The target is a bacterial MoaD/ThiS family protein.

Target sequence: MKIYVKSNFVVPGLDNGESVDLDQSRLTIREFLEELSGRSPIRVEYIRSGTQTINPEEWEIKINDIPYHQCGMGLETSLKDGDTVTIIIIPLGGG

Starting nanobody, numbered sequentially along the chain: QVQLQESGGGLVQPGGSLRLSCAASGFTFSSSYMYWVRQAPEKGLEWVSTISDSGGTTYYKDSVKGRFTVSRDNAKNTLYLQMNSLKPEDAAQYYCATTLYEDEYLHKYRGQGTQVTVSS

Predicted starting complex, target first:
């Protein structure tokens, strides 16, 4: 399947800059974010390993402009060919 | 060391305007994406705006689009946020932030923030 990505930053692992081609016939938003994180040597942790959740103070994630948690199945929401995933970084840091 | 220092916050009436500034040092400002982020007392951190390294591309949260303008001056290592038509829901601590790709990791930095208060 093909998934489009919109963002407010340069997302590591996007070869063509706007989309990801996937061999999987079934993929949740959780699995998509983990796949995207694994496509680059630069580590981006969308899902916190300790809690297996997305920290809403670090990331906003939408599926076709709808926040993922409003999609009925949360992180287990299935993606369809041609869906758009929006990834917004909220930079937290030292300082 | 990365340093970001915000200024220009204050008290304004609804419909008013403010201009925030962020002085940056300790990294190559002209090669880094810059961000504005805000936090209201009973709400989480919220992304507001992004500007590309050259300033050629800008991004806005939908609720501020058309009212806020992000800009940068790479010769002065300064980021700006022009805020017009301010609403009570815009009241927050505003942070200037950046991301740097170092040692194969994405590192996030922000300043101490500047307070924007909107009251009638």
């Amino acid at each position: 399947m093909k998934i489009y990505v919109k963002s407010n930053f340069v997302v590591p692992g996007l070869d063509n800059g706007e989309s990801v081609d996937l061999d999987q016939s079934r993929l949740t938003i959780r699995e998509f974010l983990e796949e995207l994180s694994g496509r680059s040597p630069i580590r981006v942790e969308y899902i916190r390993s300790g809690t297996q959740t997305i920290n809403p103070e670090e990331w906003e994630i939408k599926i076709n402009d709808i926040p993922y948690h409003q999609c009925g199945m949360g992180l287990e929401t299935s993606l369809k060919d041609g869906d758009t995933v929006t990834i917004i970084i909220i930079p937290l840091g030292g300082g | 060391q990365v340093q970001l220092q915000e200024s220009g916050g204050g008290l304004v009436q609804p419909g008013g305007s403010l201009r925030l500034s962020c002085a940056a040092s300790g990294f190559t400002f002209s090669s880094s994406y810059m961000y504005w982020v805000r936090q209201a007392p009973e709400k989480g951190l919220e992304w507001v705006s992004t500007i590309s390294d050259s300033g050629g591309t800008t991004y806005y949260k939908d609720s501020v689009k058309g009212r806020f303008t992000v800009s940068r001056d790479n010769a002065k290592n300064t980021l700006y946020l022009q805020m017009n038509s301010l609403k009570p829901e815009d009241a927050a601590q505003y942070y200037c932030a950046t991301t740097l790709y170092e040692d194969e990791y994405l590192h996030k930095y922000r300043g101490q923030g500047t307070q924007v208060t909107v009251s009638s």

The structures and binding effects described here are a prediction model's presumably reasonable guesses, and none has been measured.

The starting nanobody is the initial template, and the first variant makes Tyr105→Phe and Leu106→Ala in its CDR3. Tyr105 lies against target Arg43, while Leu106 grazes target Ile42, Arg43 and Ile89. Predicted binding is much weaker. No reliable complex emerges, so it is only a guess that the lost hydroxyl or the lost hydrophobic bulk helps position the loop.

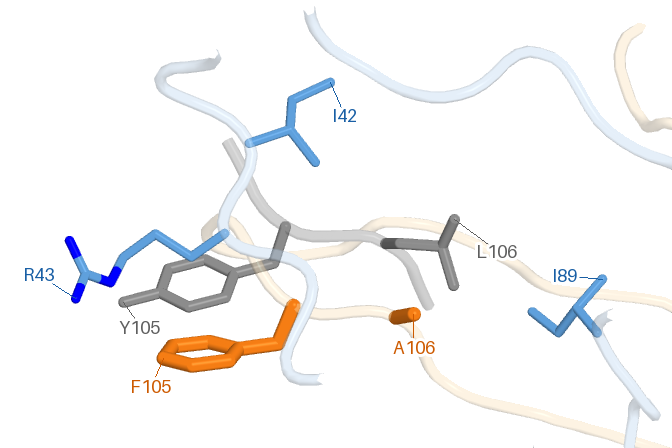
Tyr105→Phe and Leu106→Ala, with old side chains in gray, new ones in orange, and target Ile42, Arg43 and Ile89 in blue. Dashes in these pictures mark polar contacts in a single prediction; the description keeps to bonds found in a majority of the models.

Next come Thr50→Gln in CDR2 and Lys108→Asn in CDR3. Thr50 touches target Asn8 and hydrogen-bonds to its backbone, and Lys108 rests on target Ile89 and Pro91. The pair is computed to be strongly unfavorable, and its placement is uncertain. Glutamine may overshoot the hydrogen bond, and asparagine lacks lysine's long hydrocarbon stem.

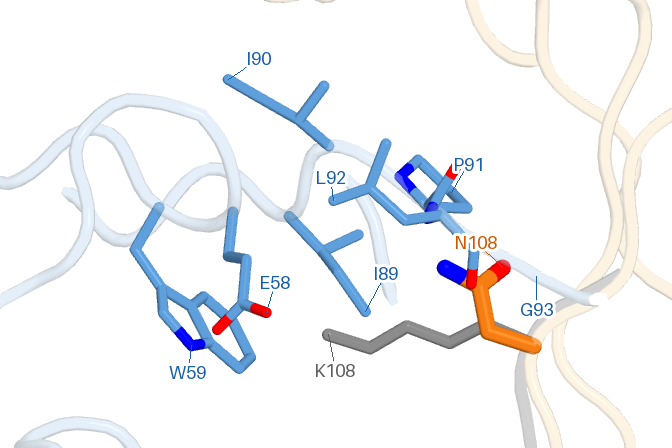
Lys108→Asn, overlaid on the template's pose, with target Ile89 and Pro91.

Thr99→Ser and Leu106→Ile alter a CDR3 threonine that contacts target Pro91 and the leucine that skims target Ile89. This variant is a far poorer predicted binder. Its contacts cannot be trusted, but even conservative mutations change shape: serine loses a methyl group, and isoleucine branches closer to the backbone.

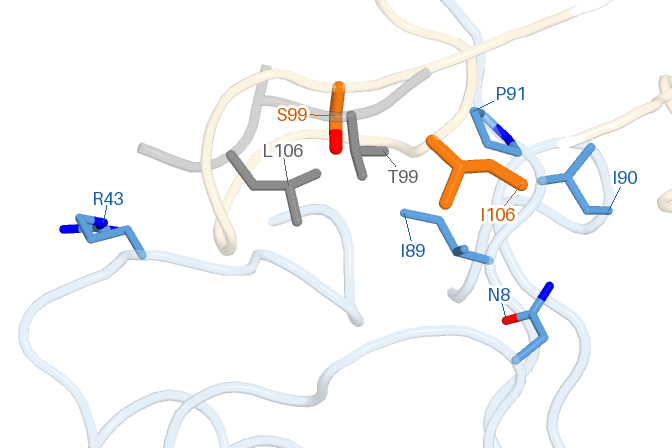
Thr99→Ser and Leu106→Ile, overlaid on the template's pose, with target Arg43, Ile89 and Pro91.

Ala97→Lys and Tyr105→Trp enlarge two CDR3 residues, which sit against target Pro91 and Arg43, respectively. Predicted affinity decreases sharply, leaving no well-defined binding mode. Lysine may not fit where alanine meets the proline ring, although the tryptophan could also be responsible.

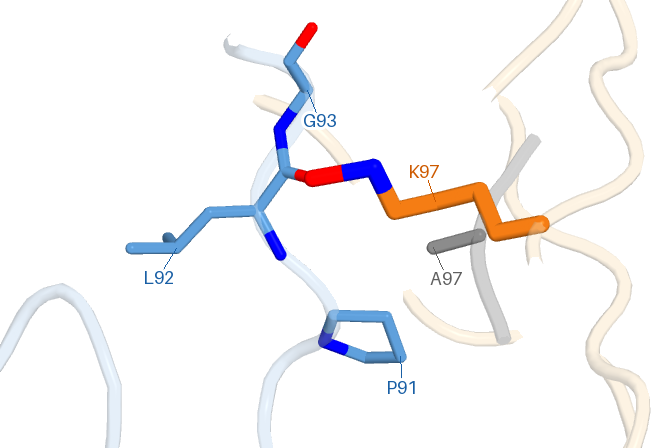
Ala97→Lys with target Pro91, Leu92 and Gly93.

Thr99→Ile and Lys108→Pro replace two binder residues that both touch target Pro91. Predicted binding is weaker, and the new arrangement is unresolved. Both replacements are nonpolar, so hydrophobicity alone seems insufficient here. Proline also restricts the backbone and removes its amide hydrogen, which could reshape CDR3.

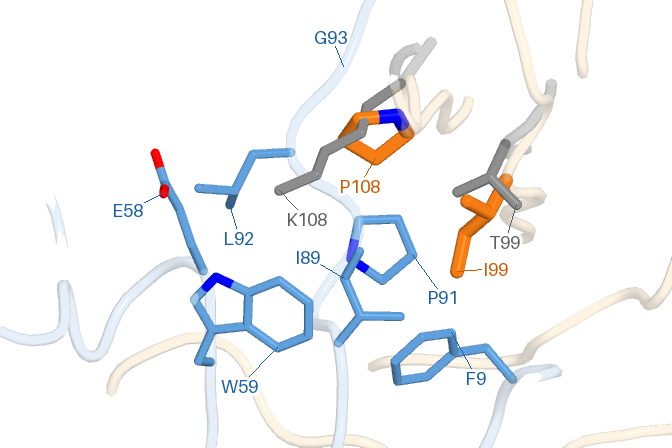
Thr99→Ile and Lys108→Pro with target Phe9, Ile89 and Pro91.

Another variant combines Glu104→His with Lys108→Val. Glu104, in CDR3, forms a backbone-to-backbone hydrogen bond with target Arg43, while Lys108 covers target Ile89 and Pro91. The result is a poorer predicted binder with no dependable pose. A backbone bond needs no particular side chain, so valine's short reach is the likelier cause.

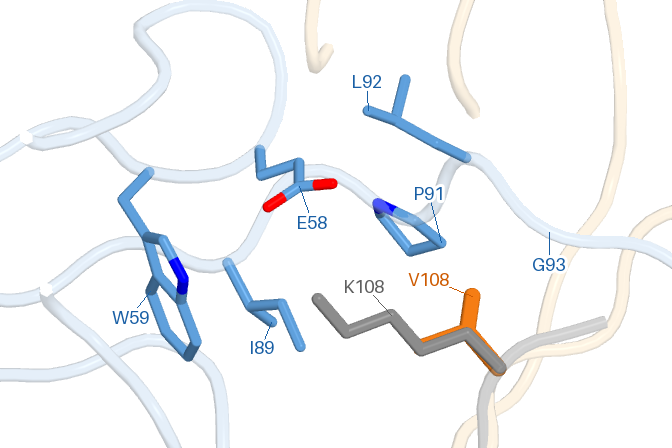
Lys108→Val with target Glu58, Ile89 and Pro91.

Tyr33→Phe takes the hydroxyl from a CDR1 residue lying on target Val10, and Thr99→Tyr places a ring at a position beside target Pro91. Together they are computed to be highly unfavorable. The docking is too uncertain to show why, though tyrosine may crowd a space that suits threonine.

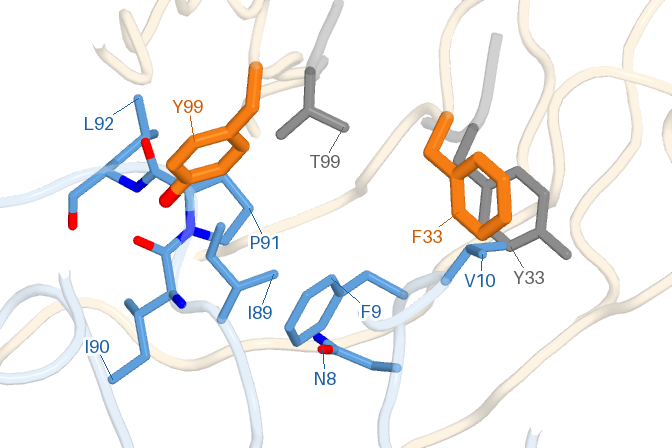
Tyr33→Phe and Thr99→Tyr with target Phe9, Val10 and Pro91.

Thr99→Glu revisits that contact with target Pro91, accompanied by Tyr109→Gln at a CDR3 position that only brushes target Leu92 and Gly93. Predicted affinity decreases, and no clear interface forms. A carboxylate may be costly to strip of water beside a nonpolar proline, or the binder may miss the support of its Tyr109 ring.

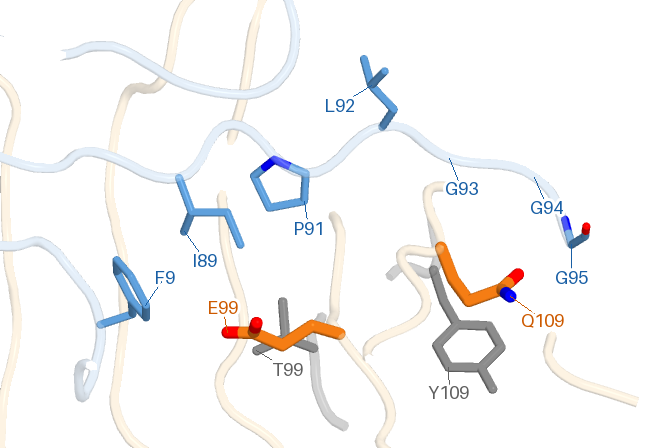
Thr99→Glu and Tyr109→Gln with target Pro91, Leu92 and Gly93.

Glu104→Asp shortens the residue whose backbone bonds to target Arg43, and Lys108→Pro replaces the one spanning target Ile89 and Pro91. Predicted binding is far weaker, with no trustworthy geometry. Proline at 108 is shared with an earlier setback, which casts suspicion on it without clearing the aspartate.

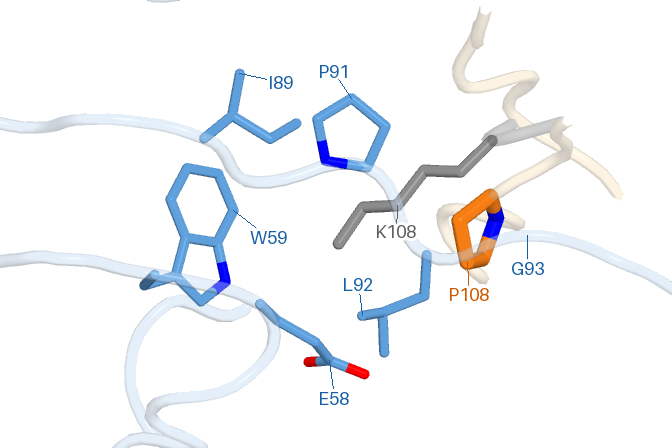
Lys108→Pro with target Glu58, Ile89 and Pro91.

In CDR1, Tyr33→Ile changes the contact with target Val10, and Tyr35→Trp changes a ring that meets target Phe9, Ile89 and Pro91. This is a much poorer predicted binder, and it cannot be placed reliably. Binder Tyr35 bridges two separate stretches of the target chain, a position that may leave little room for a larger ring.

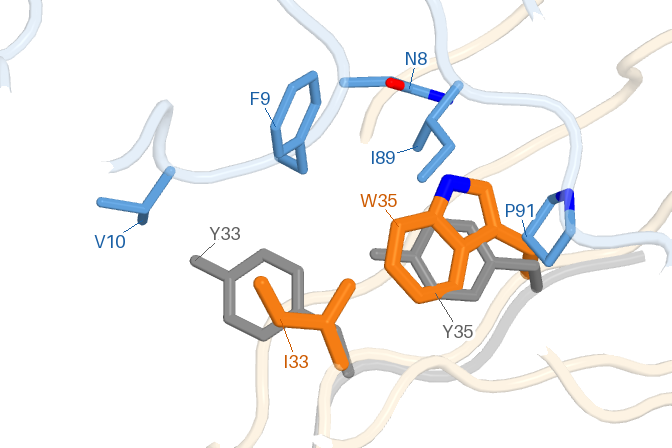
Tyr33→Ile and Tyr35→Trp with target Phe9, Val10, Ile89 and Pro91.

Still on the starting template, Tyr59→Thr is paired with Glu104→His. Tyr59, in CDR2, leans on target Asn8, and Glu104 makes the backbone bond to target Arg43. Predicted binding is stronger, and both mutations enter the template. His104 keeps the bond, while Thr59 now hardly reaches target Asn8. These contacts do not explain the gain, but they suggest that the ring at 59 is dispensable.

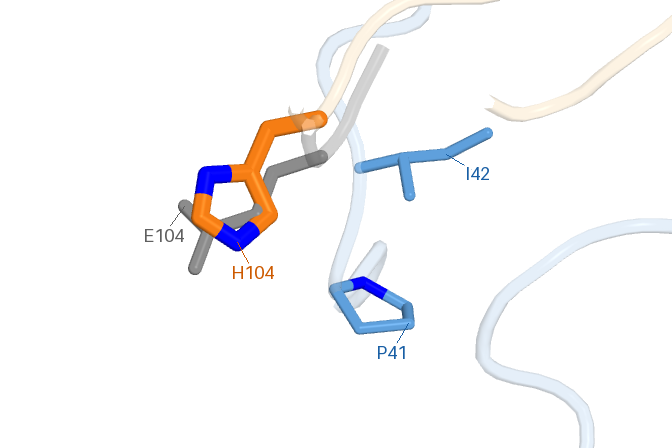
Glu104→His with target Pro41 and Ile42.

The new template receives Tyr35→Ile and Tyr105→Trp. Here Tyr35 touches target Asn8, Phe9, Ile89 and Pro91, and Tyr105 still lies on target Arg43. Predicted affinity decreases steeply, and the pose becomes uncertain. Isoleucine probably cannot span what tyrosine does, although tryptophan at 105 has also appeared in an earlier loss.

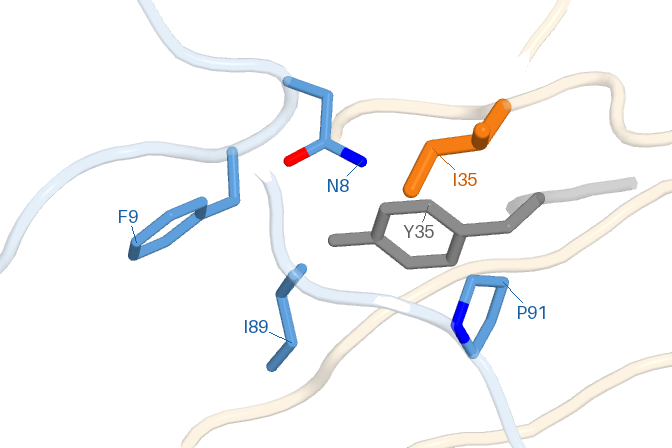
Tyr35→Ile with target Asn8, Phe9, Ile89 and Pro91.

His104→Glu restores the original residue at the backbone bond to target Arg43, and Tyr105→Arg replaces the ring resting on that same arginine. The combination is computed to be strongly favorable, so the template now carries Thr59, Glu104 and Arg105. The backbone bond persists, and Arg105 itself only grazes target Ile42. The gains appear at its neighbors: binder Tyr101 now presses on target Val10, and binder Leu106 on target Phe9 and Val44. Exchanging the ring for a flexible side chain may let CDR3 settle onto this hydrophobic surface, though neither mutation is tested alone.

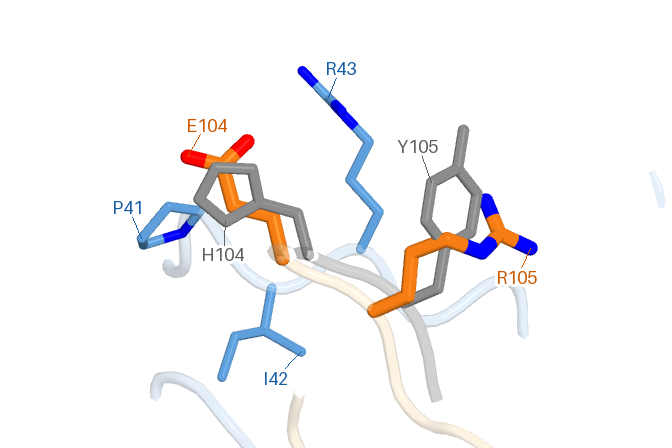
His104→Glu and Tyr105→Arg with target Pro41, Ile42 and Arg43.

From this template, Arg105→Glu reverses a charge near target Ile42, and Leu106→Ile reshapes the side chain nestled among target Phe9, Val44 and Ile89. Predicted binding is much weaker, and no convincing complex results. Both variants containing Ile106 fare badly, hinting that leucine's shape matters, but the charge reversal may contribute.

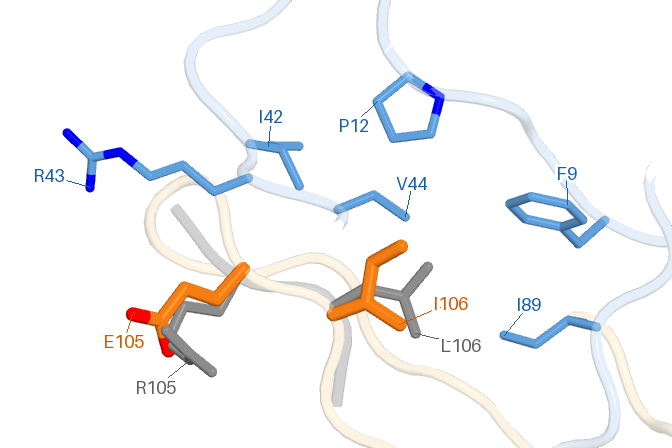
Arg105→Glu and Leu106→Ile, overlaid on the template's pose, with target Phe9, Ile42, Val44 and Ile89.

Tyr101→Phe and Tyr109→Asp change two CDR3 tyrosines. Tyr101 hydrogen-bonds to the backbone of target Val10 and contacts that residue along with target Pro12 and Ile42, whereas Tyr109 just reaches target Pro91. The variant is a far poorer predicted binder, with unresolved contacts. Phenylalanine has no hydroxyl to offer the target backbone, which is a plausible cause alongside the new charge at 109.

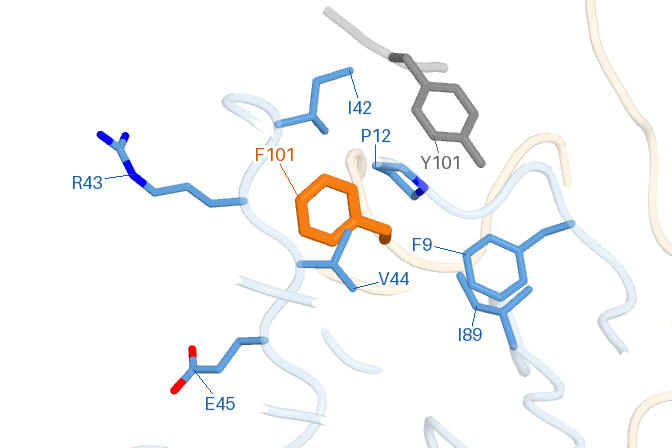
Tyr101→Phe, overlaid on the template's pose, with target Phe9, Pro12 and Ile42.

Thr50→Leu puts a nonpolar residue at the hydrogen bond to target Asn8, while Leu106→His puts a polar one at the contact with target Phe9, Val44 and Ile89. Predicted affinity decreases greatly. There is no dependable structure to inspect, but each replacement seems chemically mismatched to its surroundings.

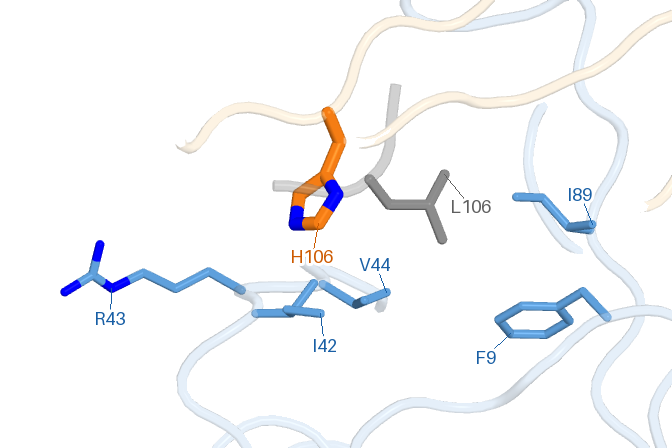
Leu106→His, overlaid on the template's pose, with target Phe9, Val44 and Ile89.

Leu106→Pro and Lys108→Asp exchange two residues that share target Ile89 as a partner. They are computed to be very unfavorable, and the binder's position is unclear. Proline may distort the loop, while aspartate would bring a short, charged side chain toward a nonpolar surface.

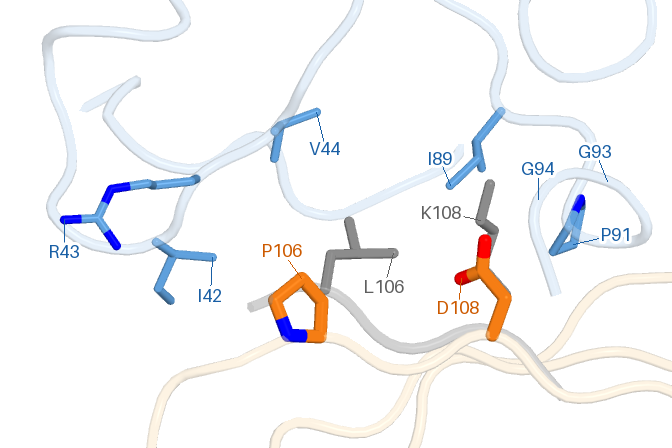
Leu106→Pro and Lys108→Asp, overlaid on the template's pose, with target Val44, Ile89 and Pro91.

Leu106→Met and Lys108→Pro act on the same positions, which between them touch target Phe9, Val44, Ile89 and Pro91. Predicted binding is again far weaker, without a reliable pose. Methionine stays hydrophobic, but it may fit less snugly than leucine, and proline at 108 accompanies a loss each time it appears.

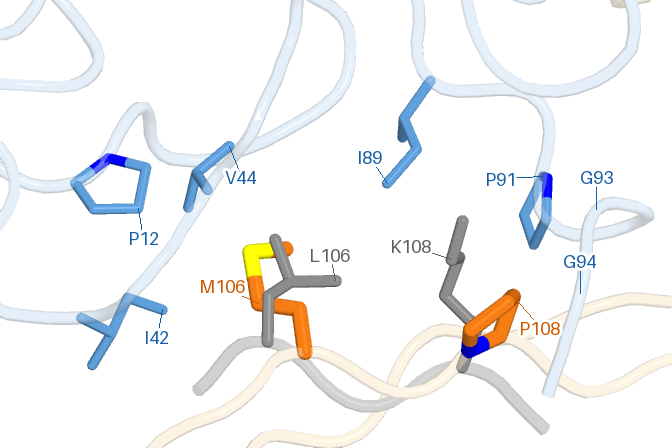
Leu106→Met and Lys108→Pro with target Val44, Ile89 and Pro91.

Glu104→His and Lys108→Gly swap the side chain at the backbone bond to target Arg43 and remove the one lying across target Ile89 and Pro91. This makes a much poorer predicted binder. His104 retains the bond, but Gly108 only skims target Pro91, Leu92 and Gly93. Binder Thr99 gains contact with target Pro91, while binder Tyr35 and Tyr101 lose their packing against target Phe9 and Val10, respectively. Since His104 also occurs in an improved variant, the missing lysine is the likelier cause of this wider loosening.

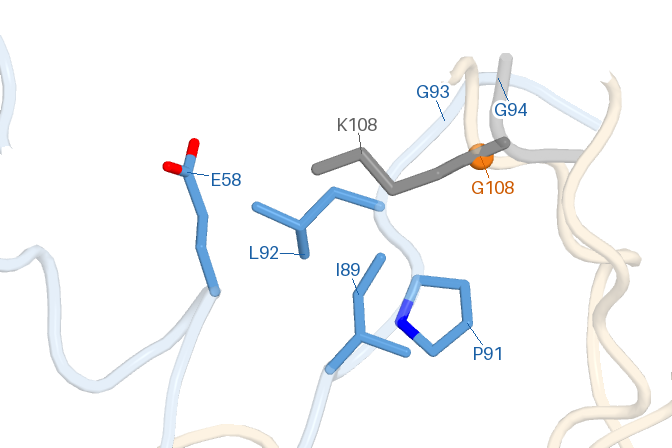
Lys108→Gly with target Ile89, Pro91, Leu92 and Gly93.

The best design overall differs from the start by Tyr59→Thr and Tyr105→Arg. Its predicted binding is much stronger than that of the starting nanobody, and its interface is modelled with moderate confidence.

Final sequence: QVQLQESGGGLVQPGGSLRLSCAASGFTFSSSYMYWVRQAPEKGLEWVSTISDSGGTTTYKDSVKGRFTVSRDNAKNTLYLQMNSLKPEDAAQYYCATTLYEDERLHKYRGQGTQVTVSS

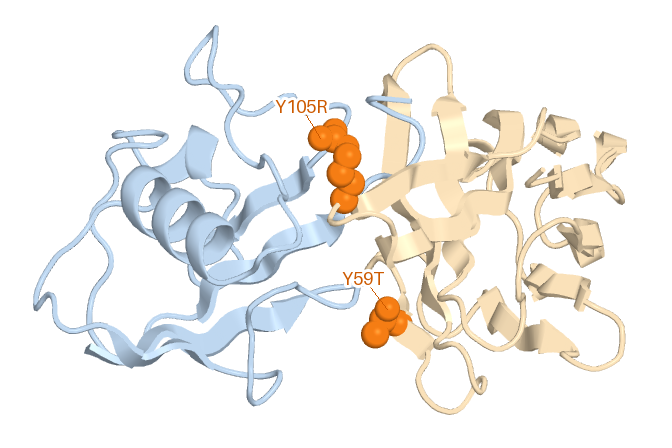
The final complex, with the target in pale blue, the binder in pale orange, and the side chains from Tyr59→Thr and Tyr105→Arg as orange spheres.

The predictions favor a binder that covers the target's nonpolar residues, especially Phe9, Val10, Val44, Ile89 and Pro91, and anchors itself with hydrogen bonds to the target backbone. Those bonds run from binder Thr50 to target Asn8, from binder Tyr101 to target Val10, and from the backbone of binder residue 104 to target Arg43. This suggests a small hydroxyl-bearing residue at 50 and tyrosine at 101, while either glutamate or histidine keeps the bond at 104.

For packing, the favored binder has tyrosines at 33 and 35, a small residue at 97, leucine at 106 and the long lysine side chain at 108. Its framework residues Val37, Leu45, Trp47 and Arg110 add contacts along the target's Ile88 to Leu92 stretch. The room for improvement appears at binder positions 59 and 105, where threonine and arginine make only light contact in place of tyrosines.

Because mutations come in pairs, each single-position preference is an inference. With that caution, the predictions argue against resizing binder Tyr35, crowding positions 97 and 99, removing the hydroxyls at 50 and 101, or replacing Leu106 or Lys108, whether with proline, a polar residue or another hydrophobic one.